Scientist: The surface our binder covers belongs to a thioredoxin from Clostridiaceae: a tryptophan-bearing loop, the start of the helix after it, and two neighbouring loops. The binder is an antibody Fv.

The target sequence is: MIPNIYDTDFMKEVLNEEKLVLVDFSAIWCGPCKMVAPILEEIAYENDNVKIVKMDVDVSPFISRKYRINSIPNIKFFKNGRVVDEIIGFVPKRQIEEVINRNLEQYIDEEF

The starting design is: VH: EVTLKESGPALVKPTQTLTLTCTFSGFSLSTRSLGFGWIRQPPGKALEWLANIRRSGFKNYNPSLKNRLTISKDTSKNQVVLTMTNMDPVDTATYYCARVPESYFDVWGQGTMVTVSS VL: DIQMTQSPSSLSASVGDRVTITCLASEDIYNFLAWYQQKPGKAPKLLIYAADKLESGVPSRFSGSGSGTDYTLTISSLQPEDFATYYCQQYFNMVSTFGGGTKVEIK

Modelled complex:
């Protein structure tokens, strides 16, 4: 189960995390967000190399504004406290996996 | 117990800017994911959605009218405001505000008729 | 933009009749569909949301069904107070689109 996090959790759960972190910005009124959610649950179950969390733009407006979330769903990819990639809108699982893999590959290259 | 009431001018001249205010009562803006929207209906015609605003300030606009619309809120006054620029006679309609629990409209105001005429 | 095609544009029916109204979406809307009733001079009233969920206080003779692109409102036994115009609305993509309406008239 992908956890919901709030503005006050963001430093600990996202910026200080060593893994690649996917932050799914969503809202309960967002139809496409509800279609992305089960895809992200599958990925979280299958892939131990990433951390996935959810943020509701109505409940956690500070982080949403800081990262200028103007359209949802929005998946922001964080590595070493910085945004390294994003996906805006509904996309198939394969596309999310492709973005994960290139940022895991890039992350590995940087360490070496 | 939830009420919404539209207010604004009944008559607007072409090219003028329309400002409509929705005043609401009977619920708290602290209620999660509640929002407000504006819908219009020309006489004898179908409903047309205009804009939504969320408790968080997140906004969505009808793409065909986006350049003419601004929606805002003033939580201290329990008000949502719609501004529509460059009014034209085809914009003559009844304008409704409504509560938006998700993206459908569960409580509607009575509507206010706006006529755009020379 | 997701277009909603509502049919018929009008129909005539008698009290007690079973009435069906359809909406076709230009693409899948994943059951994010609402139905409204509007009487002359009045604001619309929500009947159904999420394609098949009845709003509180709405009579059980109203039901919604469908999936994908095809959705239906059914009135199982038309009552005198049901003569009105009915609208569907898709709300999947946060850019709401209404159907053109169906006027239900007394025969």

How do they fit together?

Colleague: The structures and outcomes here are all computed, so treat them as plausible estimates rather than measurements. Binder residues carry H: or L: for the heavy or light chain, target residues have no prefix, and numbering is sequential along each chain.

The heavy chain covers I28, W29, D58, V59, N70 and S71 in the loops and reaches K34 in the helix. The light chain meets W29 and C30, then G31, P32, K34 and M35. Each mutant is compared with the baseline, the best design so far.

Scientist: Is there any binding penalty from H:R54->L?

Colleague: Yes, a large predicted penalty. This CDR-H2 arginine lies against W29, and the mutant cannot be placed reliably. Arginine's flat, positive tip suits an aromatic ring, and the shorter, neutral leucine probably cannot replace it.

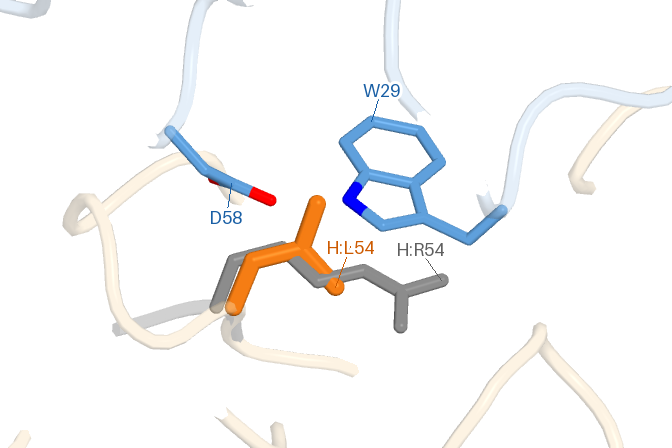
H:R54->L is overlaid on the baseline pose near W29 and D58, with the old side chain gray, the new one orange and target residues blue. These views use one predicted model apiece and draw its polar contacts as dashes; some don't hold up in repeat predictions, and the text doesn't count them.

Scientist: Is complex formation favoured or disfavoured by H:E102->R, H:S103->T and L:F32->I together?

Colleague: Disfavoured, in the prediction. In CDR-H3, H:E102 touches W29 and forms a salt bridge with K34, while H:S103 grazes W29. L:F32 in CDR-L1 rests on G31 and K34. The mutant's pose is uncertain. Arginine may repel K34, but the three effects cannot be separated.

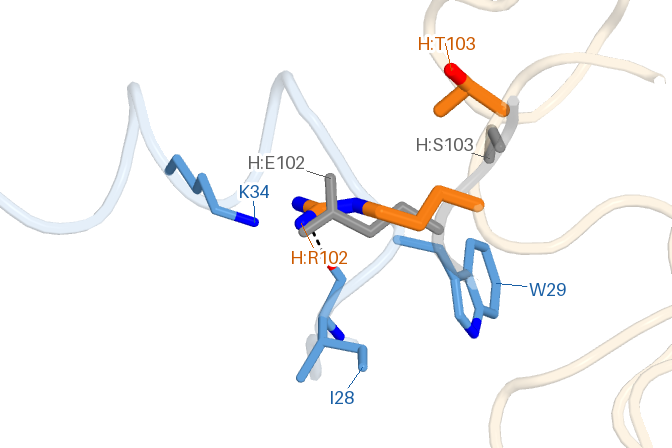
H:E102->R and H:S103->T are shown with I28, W29 and K34.

Scientist: Will H:F58->L let the binder engage the target more strongly?

Colleague: No, it is modelled to bind about as strongly, so the baseline stands. The CDR-H2 phenylalanine meets W29, N70 and S71. Leucine keeps the first two and trades S71 for V57, while other heavy-chain residues add contacts with D58 and I28, perhaps compensating for the missing ring.

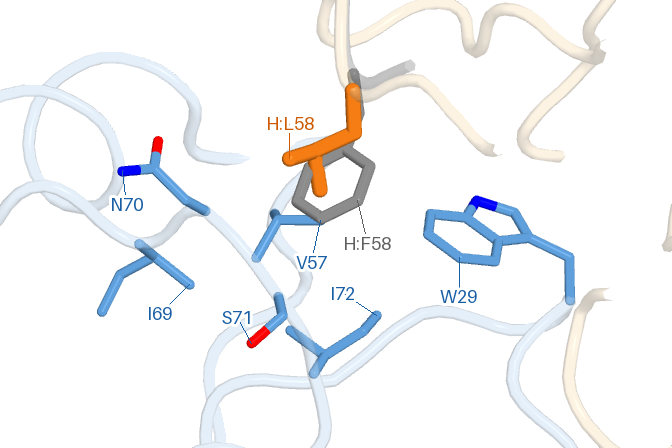
H:F58->L is shown among W29, V57, N70 and S71.

Scientist: Sort H:F58->S with H:E102->N and L:F32->R into a bin: stronger binder, weaker binder, or no change.

Colleague: A much weaker binder, by prediction, with no dependable pose. It gives up the ring against W29, the charge paired with K34 and the ring on G31, and introduces a positive charge near K34. Any of these could contribute.

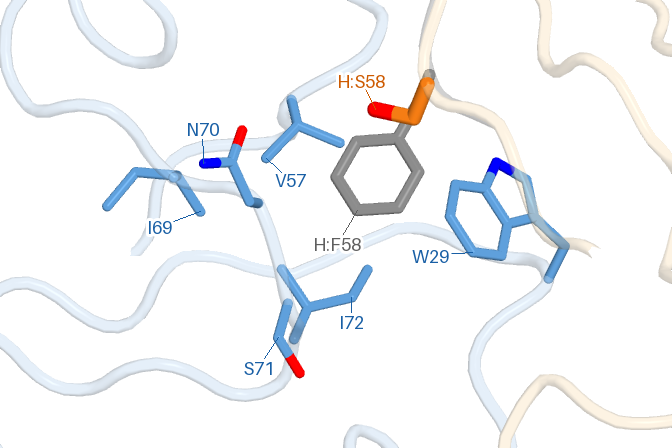
H:F58->S is overlaid on the baseline pose near W29, V57, N70 and S71.

Scientist: Any penalty from combining H:S103->W, L:F32->Y and L:M94->G?

Colleague: Yes, a heavy one is predicted, and the new contacts are uncertain. L:M94 in CDR-L3 lies against W29, C30 and P32, and glycine has no side chain to fill that space. The added bulk at the other two positions could also matter.

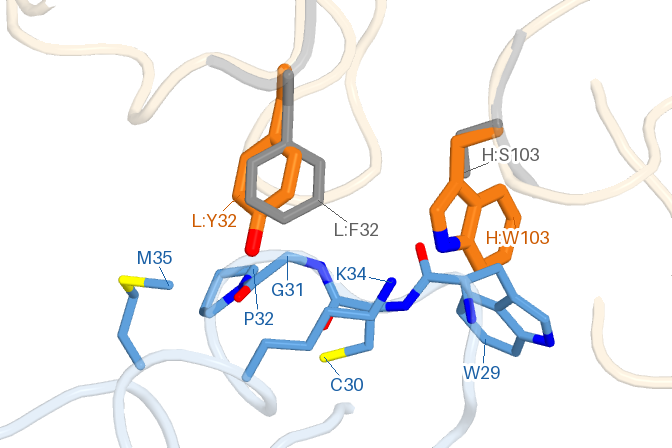
L:F32->Y and H:S103->W are overlaid on the baseline pose near W29, G31 and K34.

Scientist: Does H:R32->P favour or disfavour the complex?

Colleague: It strongly favours the modelled complex, and this mutant becomes the baseline. The CDR-H1 arginine touches only V59, whereas proline fits against both D58 and V59, and neighbouring H:S33 gains D58. Proline restricts the backbone and may hold the loop in a suitable shape. Elsewhere L:M94 trades C30 for S71, and the salt bridge from H:E102 to K34 disappears, so that bridge seems dispensable.

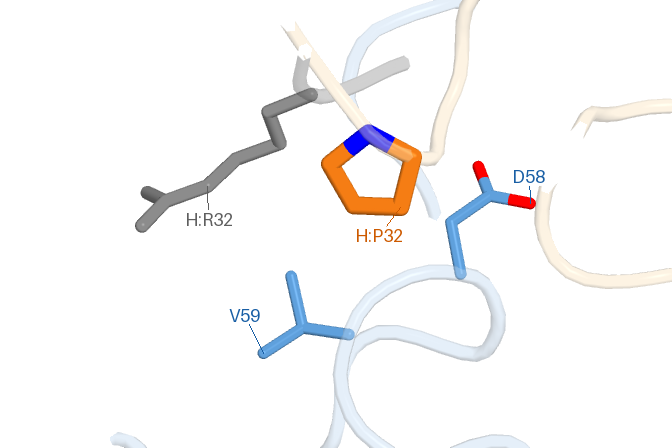
H:R32->P is shown beside D58 and V59.

Scientist: Will H:R54->E make the binder hold on more strongly?

Colleague: No, far less strongly, the prediction says, and no reliable pose emerges. The arginine now contacts both W29 and D58, so glutamate would bring a negative charge near an aspartate. Since neutral leucine also fares badly, losing arginine's own fit probably matters beyond any repulsion.

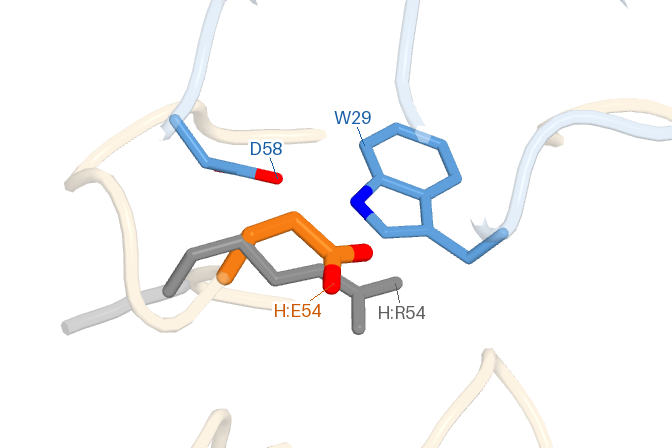
H:R54->E is overlaid on the baseline pose beside W29 and D58.

Scientist: Which bin does L:F32->Y fall into on its own: stronger, weaker or unchanged?

Colleague: Essentially unchanged in predicted binding, so it is not kept. Either ring rests on G31. Tyrosine adds a hydrogen bond to K34, and H:F58 picks up I69. A hydrogen bond to a flexible lysine may gain little over the bonds both groups make with water.

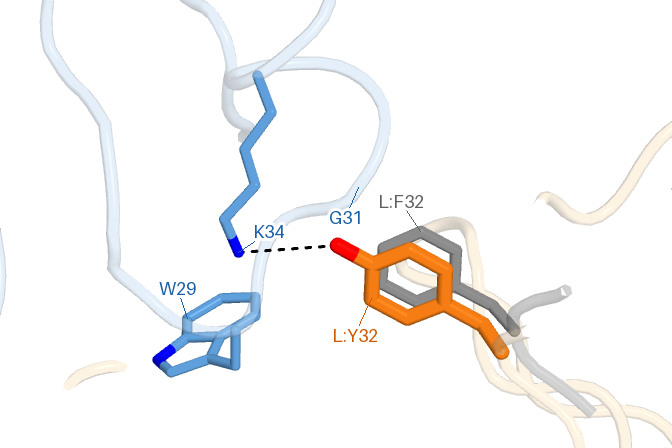
L:F32->Y is shown with W29, G31 and K34.

Scientist: Is there a binding cost to H:S103->W, L:F32->Y and L:Y91->G together?

Colleague: None; it's a predicted bonus, and all three enter the baseline. Their own contacts don't explain it: H:W103 only brushes W29, as serine does, L:Y32 stays on G31, and L:91 in CDR-L3 has no lasting contact either way. Elsewhere H:F58 gains I72, and L:M94 moves from S71 and I72 to C30 and P32. The interface may settle differently, but no single substitution can take the credit.

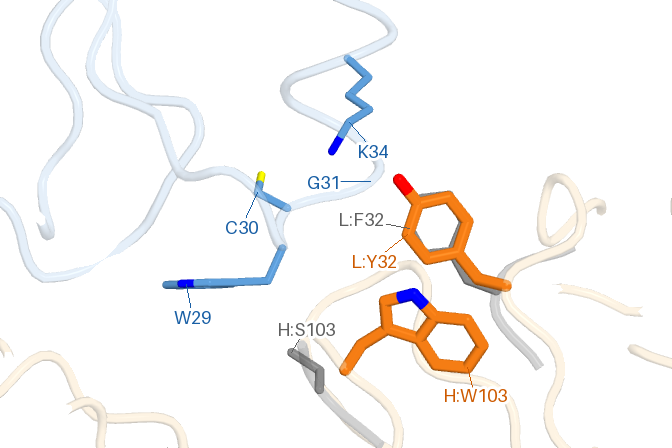
L:F32->Y and H:S103->W are shown with W29, C30, G31 and K34.

Scientist: Is complex formation helped or hindered by L:N93->S?

Colleague: Hindered, as computed, so asparagine stays. This CDR-L3 residue just reaches the target's P32. Serine loses that touch, and L:M94 also lets go of P32. Asparagine may help position this stretch of the loop.

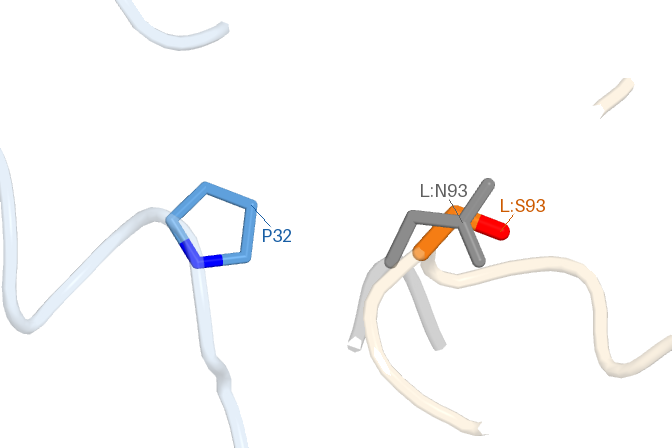
L:N93->S is shown next to the target's P32.

Scientist: Does H:S33->N let the binder engage more strongly?

Colleague: No, it is expected to engage less strongly and is dropped. Both serine and asparagine sit against I28 and D58 from CDR-H1, so the contacts offer no explanation.

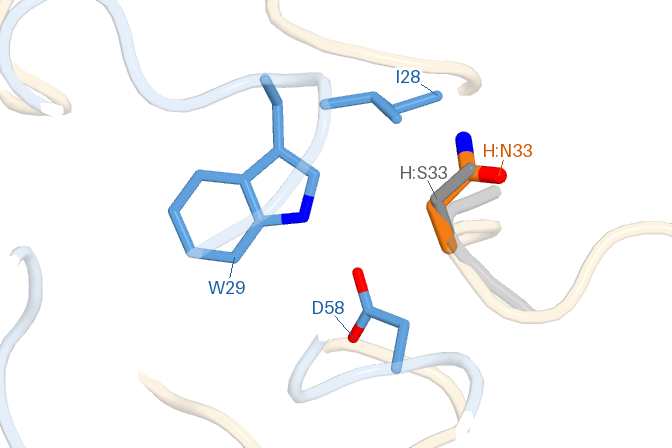
H:S33->N is shown with I28, W29 and D58.

Scientist: How would you sort H:P32->D: stronger, weaker or no change?

Colleague: Much weaker, in the model. Proline's contacts with D58 and V59 vanish, aspartate finds no stable replacement, and H:S33 comes away from I28 and D58. As with arginine here, the loop may miss proline's constraint, and D58 may also repel the new negative charge.

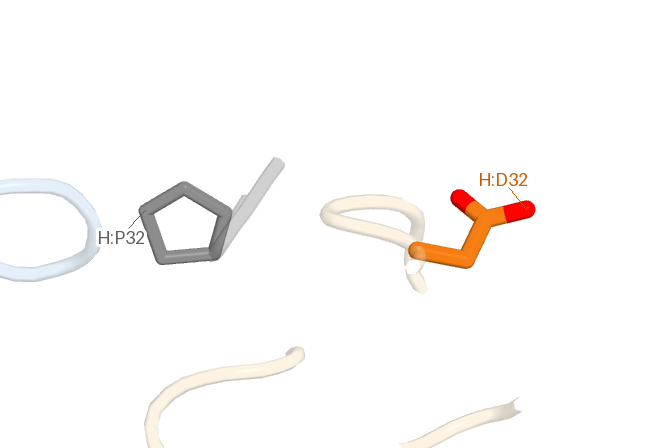
H:P32->D is shown with the baseline binder laid onto the new pose and no target residue near enough to draw.

Scientist: Any binding penalty from H:R55->L?

Colleague: None; the prediction is a gain, making this the new baseline. In the starting design this CDR-H2 arginine hydrogen-bonds to the backbone of D58, but by now it has no persistent target contact, and neither does leucine. L:M94 shifts from C30 and P32 to I72. The benefit appears indirect, and its cause is unclear.

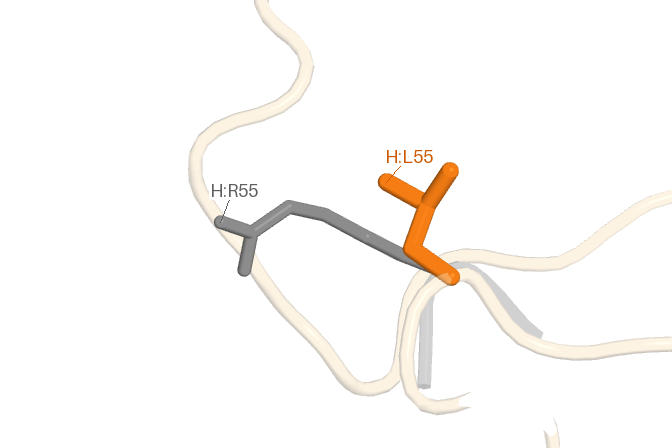
H:R55->L is shown with no target residue close enough to draw.

Scientist: On this baseline, is the complex favoured or disfavoured by H:S33->N?

Colleague: Neither; predicted formation is about the same, and serine remains. Again both residues touch I28 and D58. The same substitution carries a cost before H:R55->L, so its effect may depend on its surroundings, though it helps in neither setting.

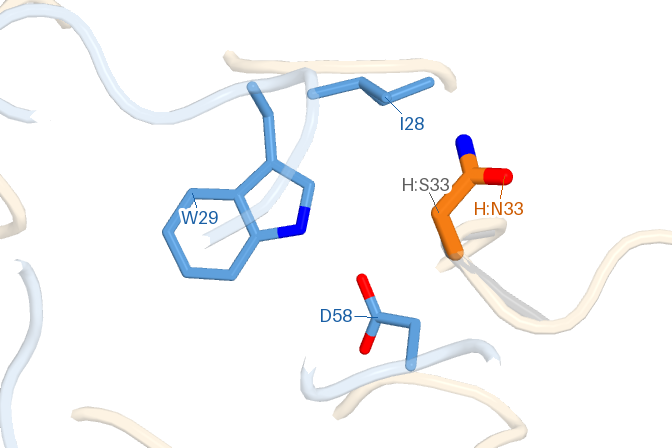
H:S33->N is shown beside I28, W29 and D58.

Scientist: Will H:F58->V strengthen the binder's hold?

Colleague: No, the modelled hold is far weaker. Phenylalanine now spans W29, V57, N70 and I72, while valine reaches only W29. H:R54 also loses D58, although L:M94 regains C30 and P32. Valine is hydrophobic but probably too short to bridge these target loops.

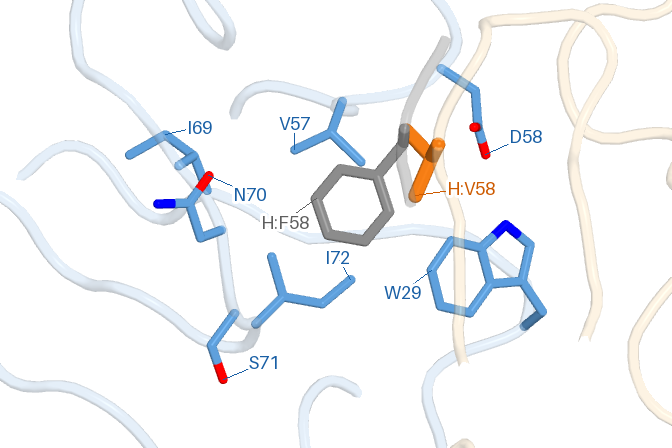
H:F58->V is shown among W29, V57, D58, N70 and I72.

Scientist: And which bin for H:F58->L on this baseline?

Colleague: A much weaker predicted binder. Leucine keeps W29 and V57 but loses N70 and I72, with the same shifts at H:R54 and L:M94 as for valine. In the starting design, where leucine is tolerated, it still reaches N70 and has no I72 contact to lose. The ring seems to matter more once it fits against all of these residues.

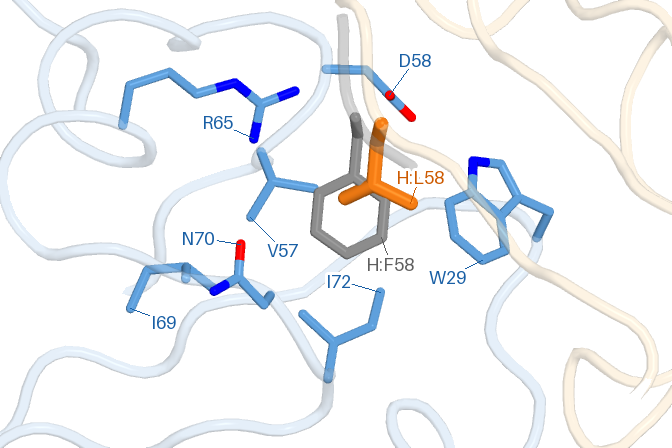
H:F58->L is shown among W29, V57, D58, N70 and I72.

Scientist: Do H:S33->G, H:W103->Y and L:M94->G together carry a penalty?

Colleague: Yes, a computed penalty, so none is kept. H:G33 loses I28 and only skims W29 and D58, H:Y103 loses the faint touch on W29, and L:G94 merely grazes W29 where methionine covers W29, S71 and I72. New contacts from H:F58 to S71, H:E102 to W29 and L:N93 to P32 apparently don't compensate. Both mutants containing L:M94->G fare poorly, which casts suspicion on it, but neither isolates it.

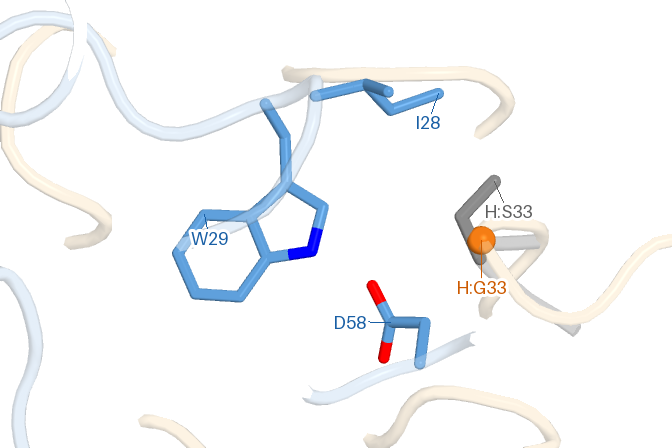
H:S33->G is shown with I28, W29 and D58.

Scientist: Is complex formation favoured or disfavoured by L:F92->Y?

Colleague: Neither; it is predicted to be about the same, so phenylalanine stays. Both CDR-L3 residues lie against G31 and P32 and make a backbone-to-backbone hydrogen bond with G31, which needs no particular side chain. Tyrosine loses M35, seemingly at little cost.

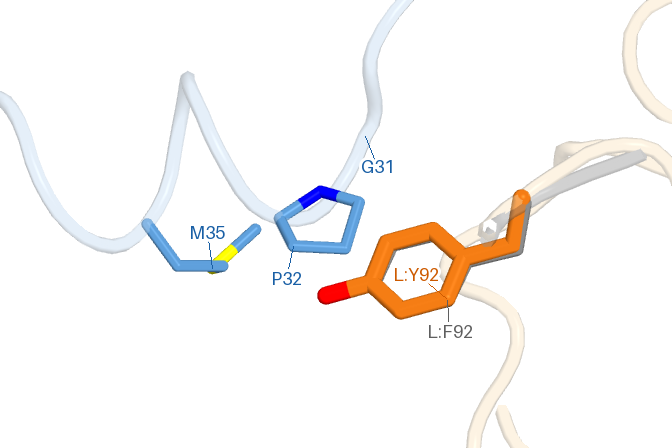
L:F92->Y is shown with G31, P32 and M35.

Scientist: Which design comes out best overall?

Colleague: The one carrying H:R32->P, H:R55->L, H:S103->W, L:F32->Y and L:Y91->G. Its predicted binding ranks far above the starting design's, and its interface is modelled with confidence.

Its sequence is: VH: EVTLKESGPALVKPTQTLTLTCTFSGFSLSTPSLGFGWIRQPPGKALEWLANIRLSGFKNYNPSLKNRLTISKDTSKNQVVLTMTNMDPVDTATYYCARVPEWYFDVWGQGTMVTVSS VL: DIQMTQSPSSLSASVGDRVTITCLASEDIYNYLAWYQQKPGKAPKLLIYAADKLESGVPSRFSGSGSGTDYTLTISSLQPEDFATYYCQQGFNMVSTFGGGTKVEIK

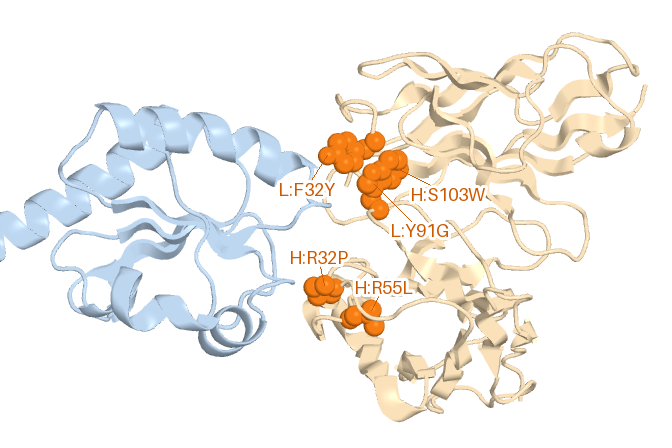
The whole final complex is shown with the target pale blue, the binder pale orange and side chains that differ from the start as orange spheres.

Scientist: So what does this target want from a binder?

Colleague: The predictions favour a close fit around W29 and D58. That means proline at H:32 against D58 and V59, arginine at H:54 against W29 and D58, and phenylalanine at H:58 bridging W29, V57, N70 and I72. Serine suits H:33, and H:S56 hydrogen-bonds to D58, though it is never varied. Leucine is preferred to arginine at H:55 without any lasting contact.

On the helix side, the modelled interface uses aromatic rings: L:Y30, also never varied, on M35, and either phenylalanine or tyrosine at L:32 and L:92 around G31. Asparagine is preferred to serine at L:93, and methionine at L:94 is probably worth keeping against W29, S71 and I72. H:W103 and L:G91 have support only as a set with L:Y32.

The predictions argue against acidic residues at H:32 or H:54 near D58, leucine at H:54, smaller side chains at H:58 once its ring spans the loops, and, less certainly, glycine at L:94. They favour preserving that fit over adding a polar contact with K34.